# Editing a nanobody against a ubiquitin-like domain protein

The starting design was a nanobody bound, in its modelled pose, to a ubiquitin-like domain-containing protein from a Gemmatimonadaceae bacterium.

Target sequence: MTSIPFVQSLRTTRDVIRVGDANGAALYVRVEVPDVWDVVRVAASPDASVQSVKSAALAELVPGAEERAWVIKLRGFEVLDESRSLTQAGAVNGTIFLLTHRRRRAVK

Starting nanobody: QVQLQESGGGLVQPGGSLTLSCAASGYTDSIIKMGWFRQAPGKENEGVAAIRLSRGIETYADSVKGRFTISRDNAKDTVYLRMNSLKPEDTAIYYCASIVLVEPTGMVESYWGQGTQVTVSS

Backbone model:
Amino acid sequence: MTSIPFVQSLRTTRDVIRVGDANGAALYVRVEVPDVWDVVRVAASPDASVQSVKSAALAELVPGAEERAWVIKLRGFEVLDESRSLTQAGAVNGTIFLLTHRRRRAVK
Amino acid sequence: QVQLQESGGGLVQPGGSLTLSCAASGYTDSIIKMGWFRQAPGKENEGVAAIRLSRGIETYADSVKGRFTISRDNAKDTVYLRMNSLKPEDTAIYYCASIVLVEPTGMVESYWGQGTQVTVSS
Repeated sequence: MTSIPFVQSLRTTRDVIRVGDANGAALYVRVEVPDVWDVVRVAASPDASVQSVKSAALAELVPGAEERAWVIKLRGFEVLDESRSLTQAGAVNGTIFLLTHRRRRAVK
Repeated sequence: QVQLQESGGGLVQPGGSLTLSCAASGYTDSIIKMGWFRQAPGKENEGVAAIRLSRGIETYADSVKGRFTISRDNAKDTVYLRMNSLKPEDTAIYYCASIVLVEPTGMVESYWGQGTQVTVSS
């Protein structure tokens, strides 16, 4: 990776989004969304789906987004089955997801 | 399409203050976020401050926290950057930028102003 991600230069002050029944054994993850220069912190139950984390991040950072147009990645790889739980997808406390648009260049 | 016009830059002594303004025009109803970036000579562009327009959530770079404040005037589609306790290292071209949600694709696009120079020197 050649440059510091733009999102990491901005600090989110205090928003934590809760997903699932996260009052007990929660995973704290971040969802970085470079397309909008932002990040959210998510407190999620370990059995919450990746889709639910993606949906919560989009609802906060890109209200009105068409969710299937967005890709959530873990450690550089798209999470293809978003119905998997965070634990099944390999997330641990402190995991950073990357959420980006499936943008295609206009074809001329 | 969104157009952004910055104003308020200039020369100021260390410890001084400036307030930058950014006025948006065009399809402003589709703007979901506005922010300020800066680029000093020989350095990469860096985010300074931003605000999520729907809920007013502000974010700041660590280097400016406590000194800079972003704010918004909904009636004018204008955001401000109040800069206090300015230091020579704040010298840069400051750019306003916006994020626009493009329907129906759900894409987002960024629009940028032309920049305004801020120079902090004695």

Residues are numbered sequentially along each chain, not by an antibody scheme. All structures and changes in binding here were computed, and none was measured.

The binder's Lys33, in the CDR1 loop, and Arg52 and Arg55, in CDR2, faced the target's acidic Asp38 and Glu60. Binder Phe37, Ala97 and Ile99 gathered around target Trp37, while the rest of CDR3 reached toward target Trp70, His101 and Arg103. This was the first working design.

## Threonine in place of Ser110

According to the structural model, threonine in place of the binder's Ser110 left binding essentially unaffected. This CDR3 serine had no lasting contact with the target, and threonine, larger by a methyl group, only grazed target Trp37. The edit was not kept.

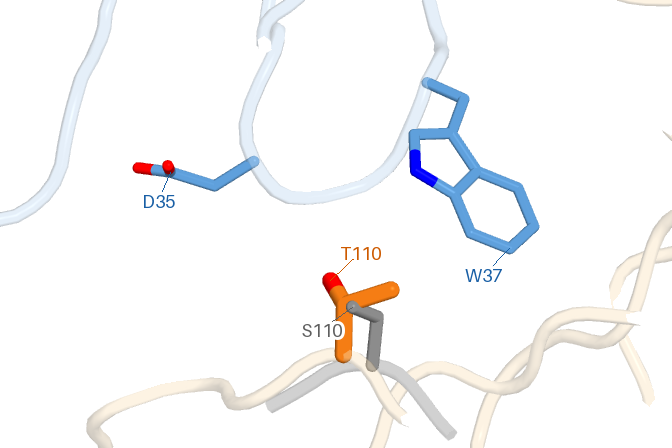
Threonine in place of Ser110 near target Asp35 and Trp37, with the old side chain gray, the new one orange and target residues blue. The close-ups each come from a single predicted structure, whose polar contacts are dashed; the text goes by what most predictions agree on, which may be fewer bonds.

## Proline in place of Lys33

With proline in place of the binder's Lys33, predicted binding fell sharply. The lysine had lain against target Trp37, hydrogen-bonded to the backbone of Val36 and Trp37, and formed a salt bridge with Asp38. Proline has no charge or hydrogen-bond donor and constrains the backbone, any of which could have mattered. No reliable pose emerged, and lysine stayed.

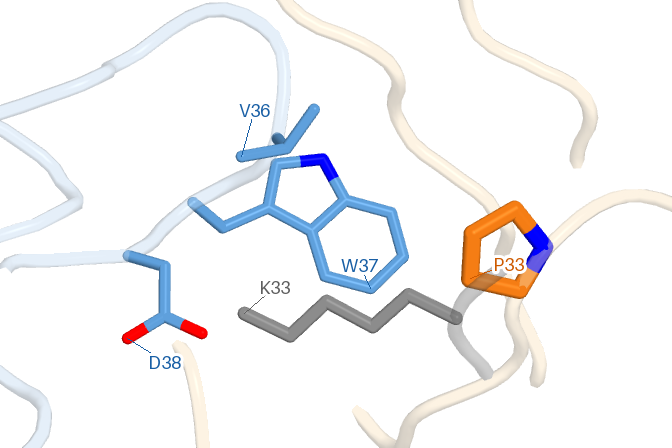
Proline in place of Lys33, laid onto the earlier pose beside target Val36, Trp37 and Asp38.

## Asparagine in place of Gly106

Under asparagine in place of the binder's Gly106, computed affinity held steady. The CDR3 glycine had made a backbone hydrogen bond to target Trp70. Asparagine instead rested against target Ala65 and Glu66, bonded to the Glu66 backbone, and used its own backbone to bond to His101. The exchange brought no clear gain and was dropped.

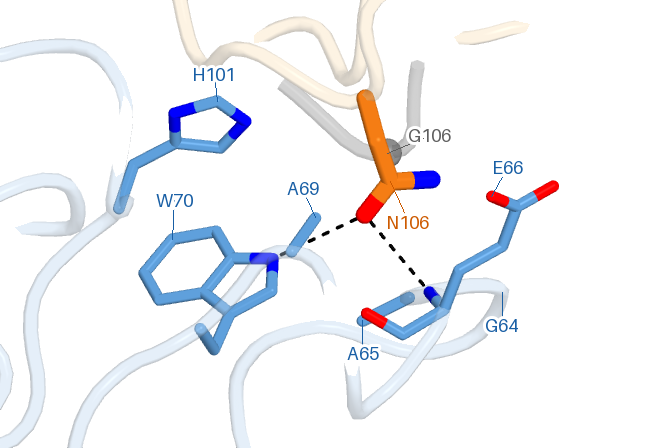
Asparagine in place of Gly106, with target Ala65, Glu66, Trp70 and His101.

## Isoleucine in place of Val108

The model showed little change in binding with isoleucine in place of the binder's Val108. Like valine, this larger CDR3 side chain met target Asp35 and Trp70, but the Val36 contact and a backbone hydrogen bond to Arg103 disappeared. So did the salt bridge between binder Asp62 and target Arg11. These losses apparently cost little, and valine remained.

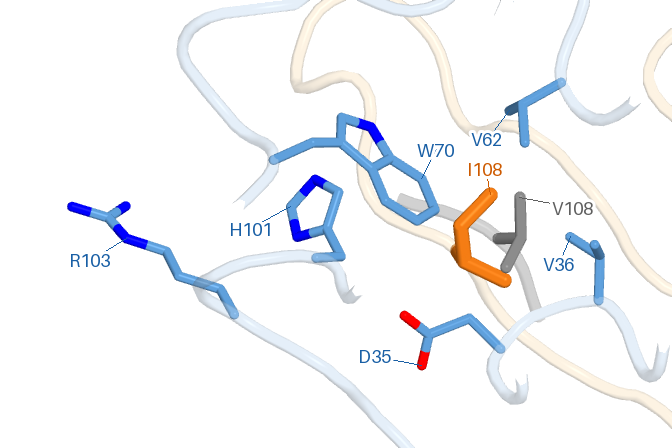
Isoleucine in place of Val108, among target Asp35, Val36, Trp70 and Arg103.

## Alanine in place of Ile99

When alanine stood in place of the binder's Ile99, predicted binding went up. Despite its size, alanine still touched target Val36 and Trp37 from the base of CDR3. Binder Lys33 gained close contact with target Val36 and Asp38, and the backbone of binder Thr105 bonded to target His101. Removing bulk may have let these neighbors settle closer. This became the working design.

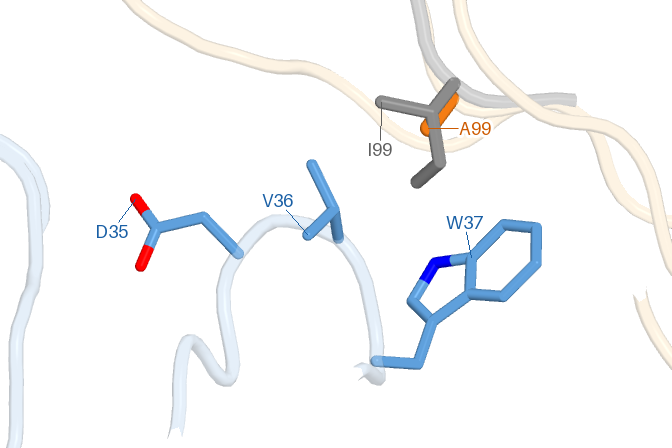
Alanine in place of Ile99, beside target Asp35, Val36 and Trp37.

## Asparagine in place of Gly106, alongside Ala99

Under asparagine in place of the binder's Gly106, now alongside Ala99, expected affinity stayed about level. Glycine had only brushed target Trp70 and His101. Asparagine hydrogen-bonded to both and to the backbone of Gly64 and Glu66, while leaning on Ala65 and Glu66. However, binder Glu103 came near target Glu66, and repulsion between the acids may have offset the new bonds. The edit was set aside.

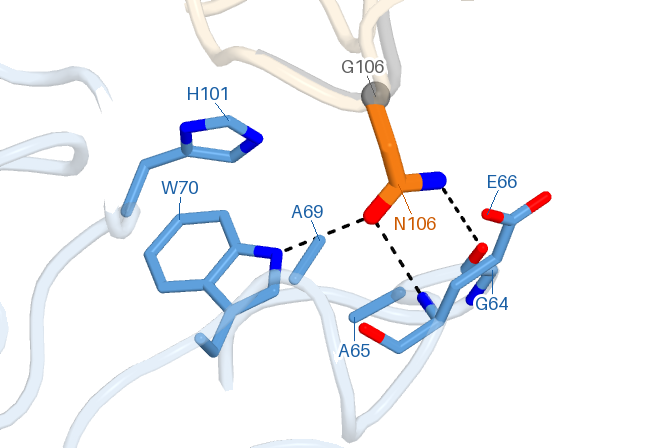
Asparagine in place of Gly106 in the Ala99 design, with target Gly64, Glu66, Trp70 and His101.

## Valine in place of Thr59

In the model, valine in place of the binder's Thr59 made little difference to binding. The CDR2 threonine had rested against target Arg11 and Thr12, whereas valine, similarly shaped but nonpolar, favored Leu10. Binder Arg52 also gained a salt bridge with target Asp15. With no clear benefit, threonine was retained.

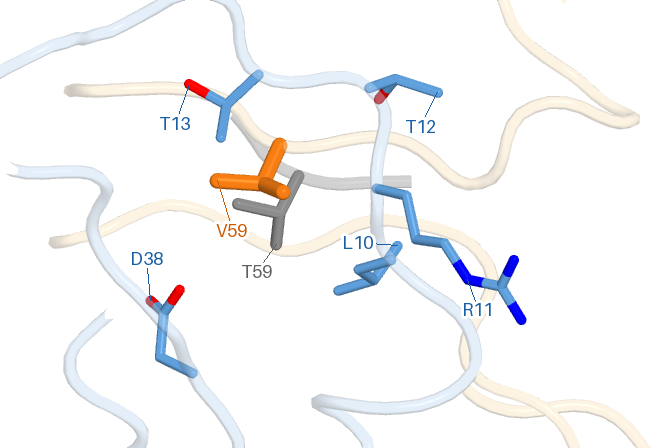
Valine in place of Thr59, near target Leu10, Arg11 and Thr12.

## Valine in place of Lys33

With valine in place of the binder's Lys33, computed binding dropped steeply. Valine still touched target Val36 and Trp37 but could supply neither the backbone hydrogen bonds nor the salt bridge to Asp38. Binder Arg52 also lost its links to target Val39 and Glu60, bonding to the Leu61 backbone instead. Nonpolar contact alone seemed a poor substitute for lysine's charged tip, and the edit was discarded.

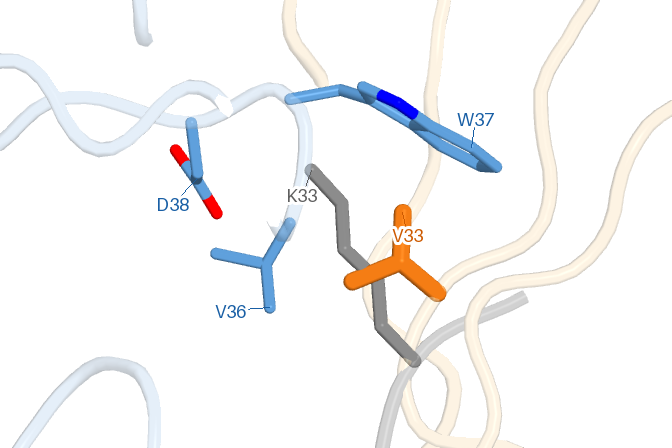
Valine in place of Lys33, facing target Val36, Trp37 and Asp38.

## Leucine in place of Glu109

Under leucine in place of the binder's Glu109, predicted affinity hardly moved. The CDR3 glutamate had only skimmed target Arg104, so its charge probably contributed little. Leucine found no consistent partner, and binder Val108 lost a backbone hydrogen bond to that arginine. The working design was unchanged.

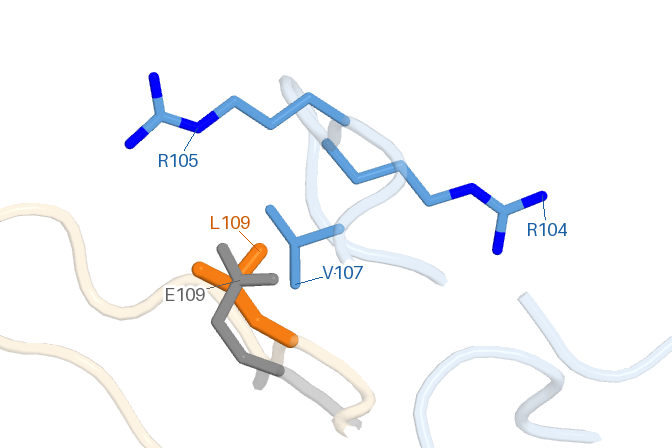
Leucine in place of Glu109, near target Arg104, Arg105 and Val107.

## Phenylalanine in place of Lys33

According to the model, phenylalanine in place of the binder's Lys33 greatly decreased binding. The ring lay against target Glu32, Val33, Pro34, Trp37 and Asp38, without lysine's polar bonds. The pose shifted, separating binder Ile32 from target Val62, binder Phe37 from target Phe6, and binder Arg52 from target Val39. As with proline and valine, the missing amino group was a likely cause. Lysine was kept.

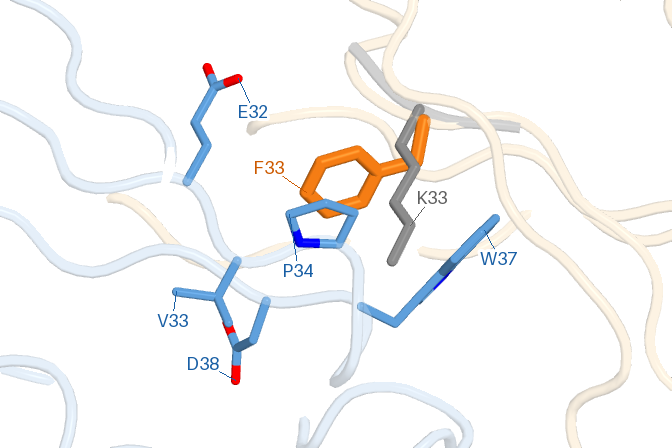
Phenylalanine in place of Lys33, with the old binder laid onto the new pose near target Glu32, Pro34, Trp37 and Asp38.

## Phenylalanine in place of Met34

With phenylalanine in place of the binder's Met34, expected binding stayed put. Both side chains had only marginal contact with target Trp37. This CDR1 position usually points into a nanobody's core, which may explain the indifference. The edit was not adopted.

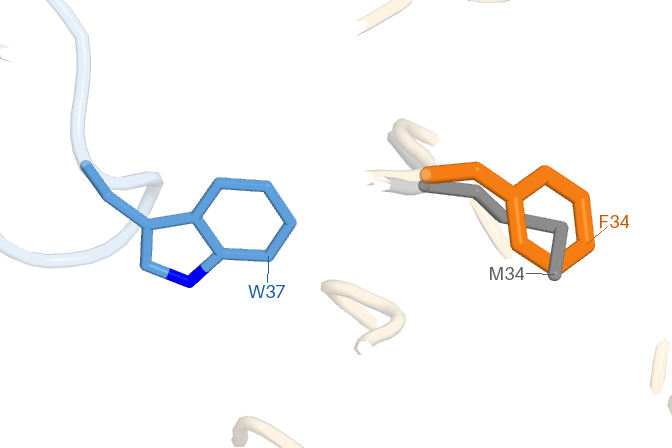
Phenylalanine in place of Met34, with target Trp37.

## Aspartate in place of Met107

Under aspartate in place of the binder's Met107, computed affinity went down. The CDR3 methionine had stretched along target His101, Arg103 and Arg104. Aspartate touched only His101, adding a backbone hydrogen bond to it, and binder Val108 lost its bond to Arg104. No salt bridge formed despite the nearby arginines, so the short acid may have shed water without compensation. Methionine stayed.

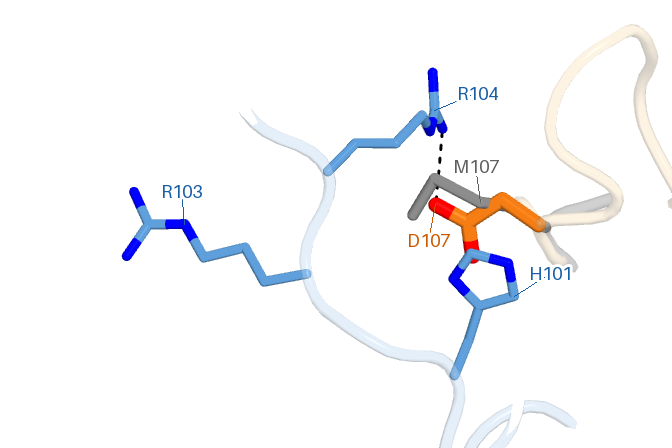
Aspartate in place of Met107, beside target His101, Arg103 and Arg104.

## Serine in place of Gly106

The model indicated increased binding with serine in place of the binder's Gly106. Where glycine had made only glancing contact, serine nestled against target Glu66, hydrogen-bonded to its backbone, and bonded through its own backbone to Trp70. Binder Leu101 gained contact with target Ala65, though binder Ala99 parted from target Val36 and binder Ser110 lost a hydrogen bond to target Trp37.

Asparagine had also reached Glu66 without benefit, so the contacts do not fully explain the difference; perhaps the smaller side chain fitted more easily. Serine joined Ala99 in the working design.

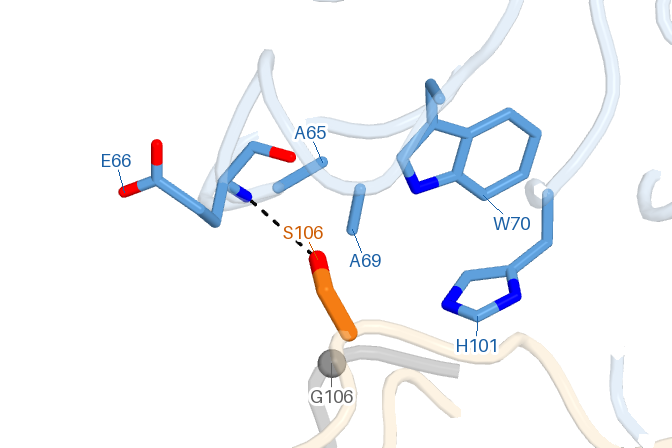
Serine in place of Gly106, with target Ala65, Glu66, Trp70 and His101.

## Arginine in place of Met107

When arginine stood in place of the binder's Met107, predicted binding remained much the same. It kept methionine's contact with target His101 but lost that with Arg103. Aspartate had lost Arg103 too, so that contact alone was unlikely to explain its decline. A long side chain may matter more here than charge pairing. Arginine was not carried forward.

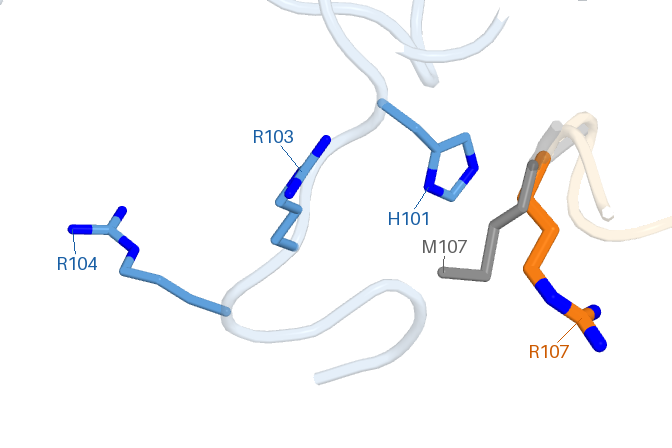
Arginine in place of Met107, beside target His101, Arg103 and Arg104.

## Serine in place of Asp29

Under serine in place of the binder's Asp29, modelled affinity held roughly constant. Neither residue engaged the target from this part of CDR1. A salt bridge appeared elsewhere, between binder Arg52 and target Asp15, again without evident benefit. Aspartate remained.

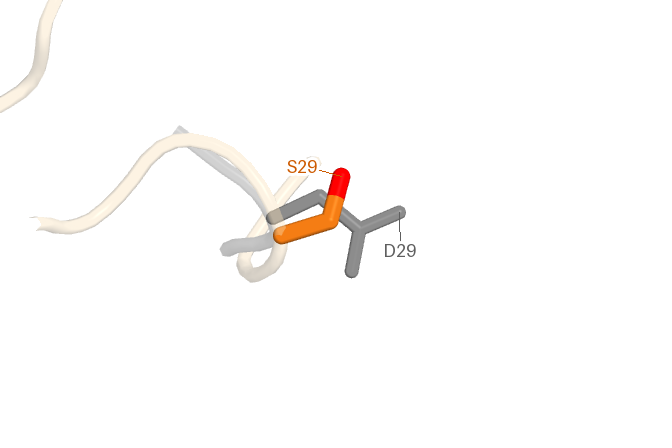
Serine in place of Asp29, with no target residue close enough to be drawn.

## Valine in place of Ile32

According to the model, valine in place of the binder's Ile32 left binding about where it was. The shorter CDR1 side chain traded target Val62 for Pro63. Binder Ser54 bonded to the target's Glu60 backbone and binder Ala99 regained target Val36, while binder Arg55 lay less snugly against Glu60. These shifts seemed to balance, and isoleucine was retained.

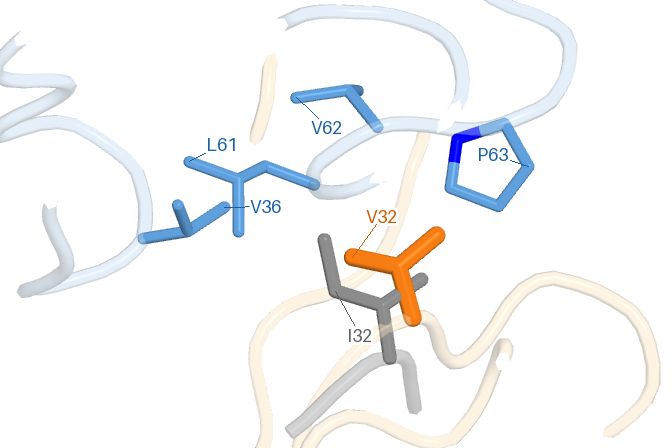
Valine in place of Ile32, near target Leu61, Val62 and Pro63.

## What the target wants from a binder

The best design carried alanine in place of Ile99 and serine in place of Gly106. Its predicted binding was far better than the starting design's, and its interface was modelled with confidence.

Final nanobody: QVQLQESGGGLVQPGGSLTLSCAASGYTDSIIKMGWFRQAPGKENEGVAAIRLSRGIETYADSVKGRFTISRDNAKDTVYLRMNSLKPEDTAIYYCASAVLVEPTSMVESYWGQGTQVTVSS

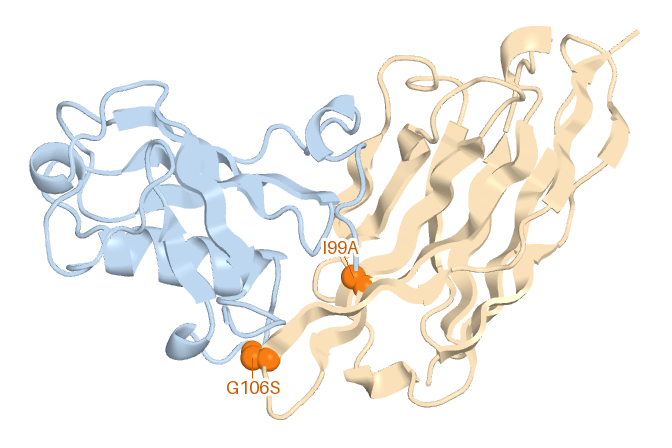
The final complex, with the target pale blue, the binder pale orange and the side chains that differ from the start as orange spheres.

Above all, the predictions favor lysine at binder position 33, lying along target Trp37 and reaching both the neighboring backbone and Asp38. They favor small residues at two CDR3 sites: alanine at 99, against target Trp37, and serine at 106, bonding near target Glu66 and Trp70. Binder position 107 appears to suit a long side chain against target His101, while 32 and 108 accept either valine or isoleucine.

The modelled interface also rests on binder Arg52 and Arg55 pairing with the target's acids, binder Asp62 pairing with target Arg11, and binder Phe37 meeting target Ile4, Phe6 and Trp37, although these positions were never edited.

The predictions argue against proline, valine or phenylalanine at binder position 33 and aspartate at 107. They offer little reward for the edits tried at the margins, or for extra contacts as such.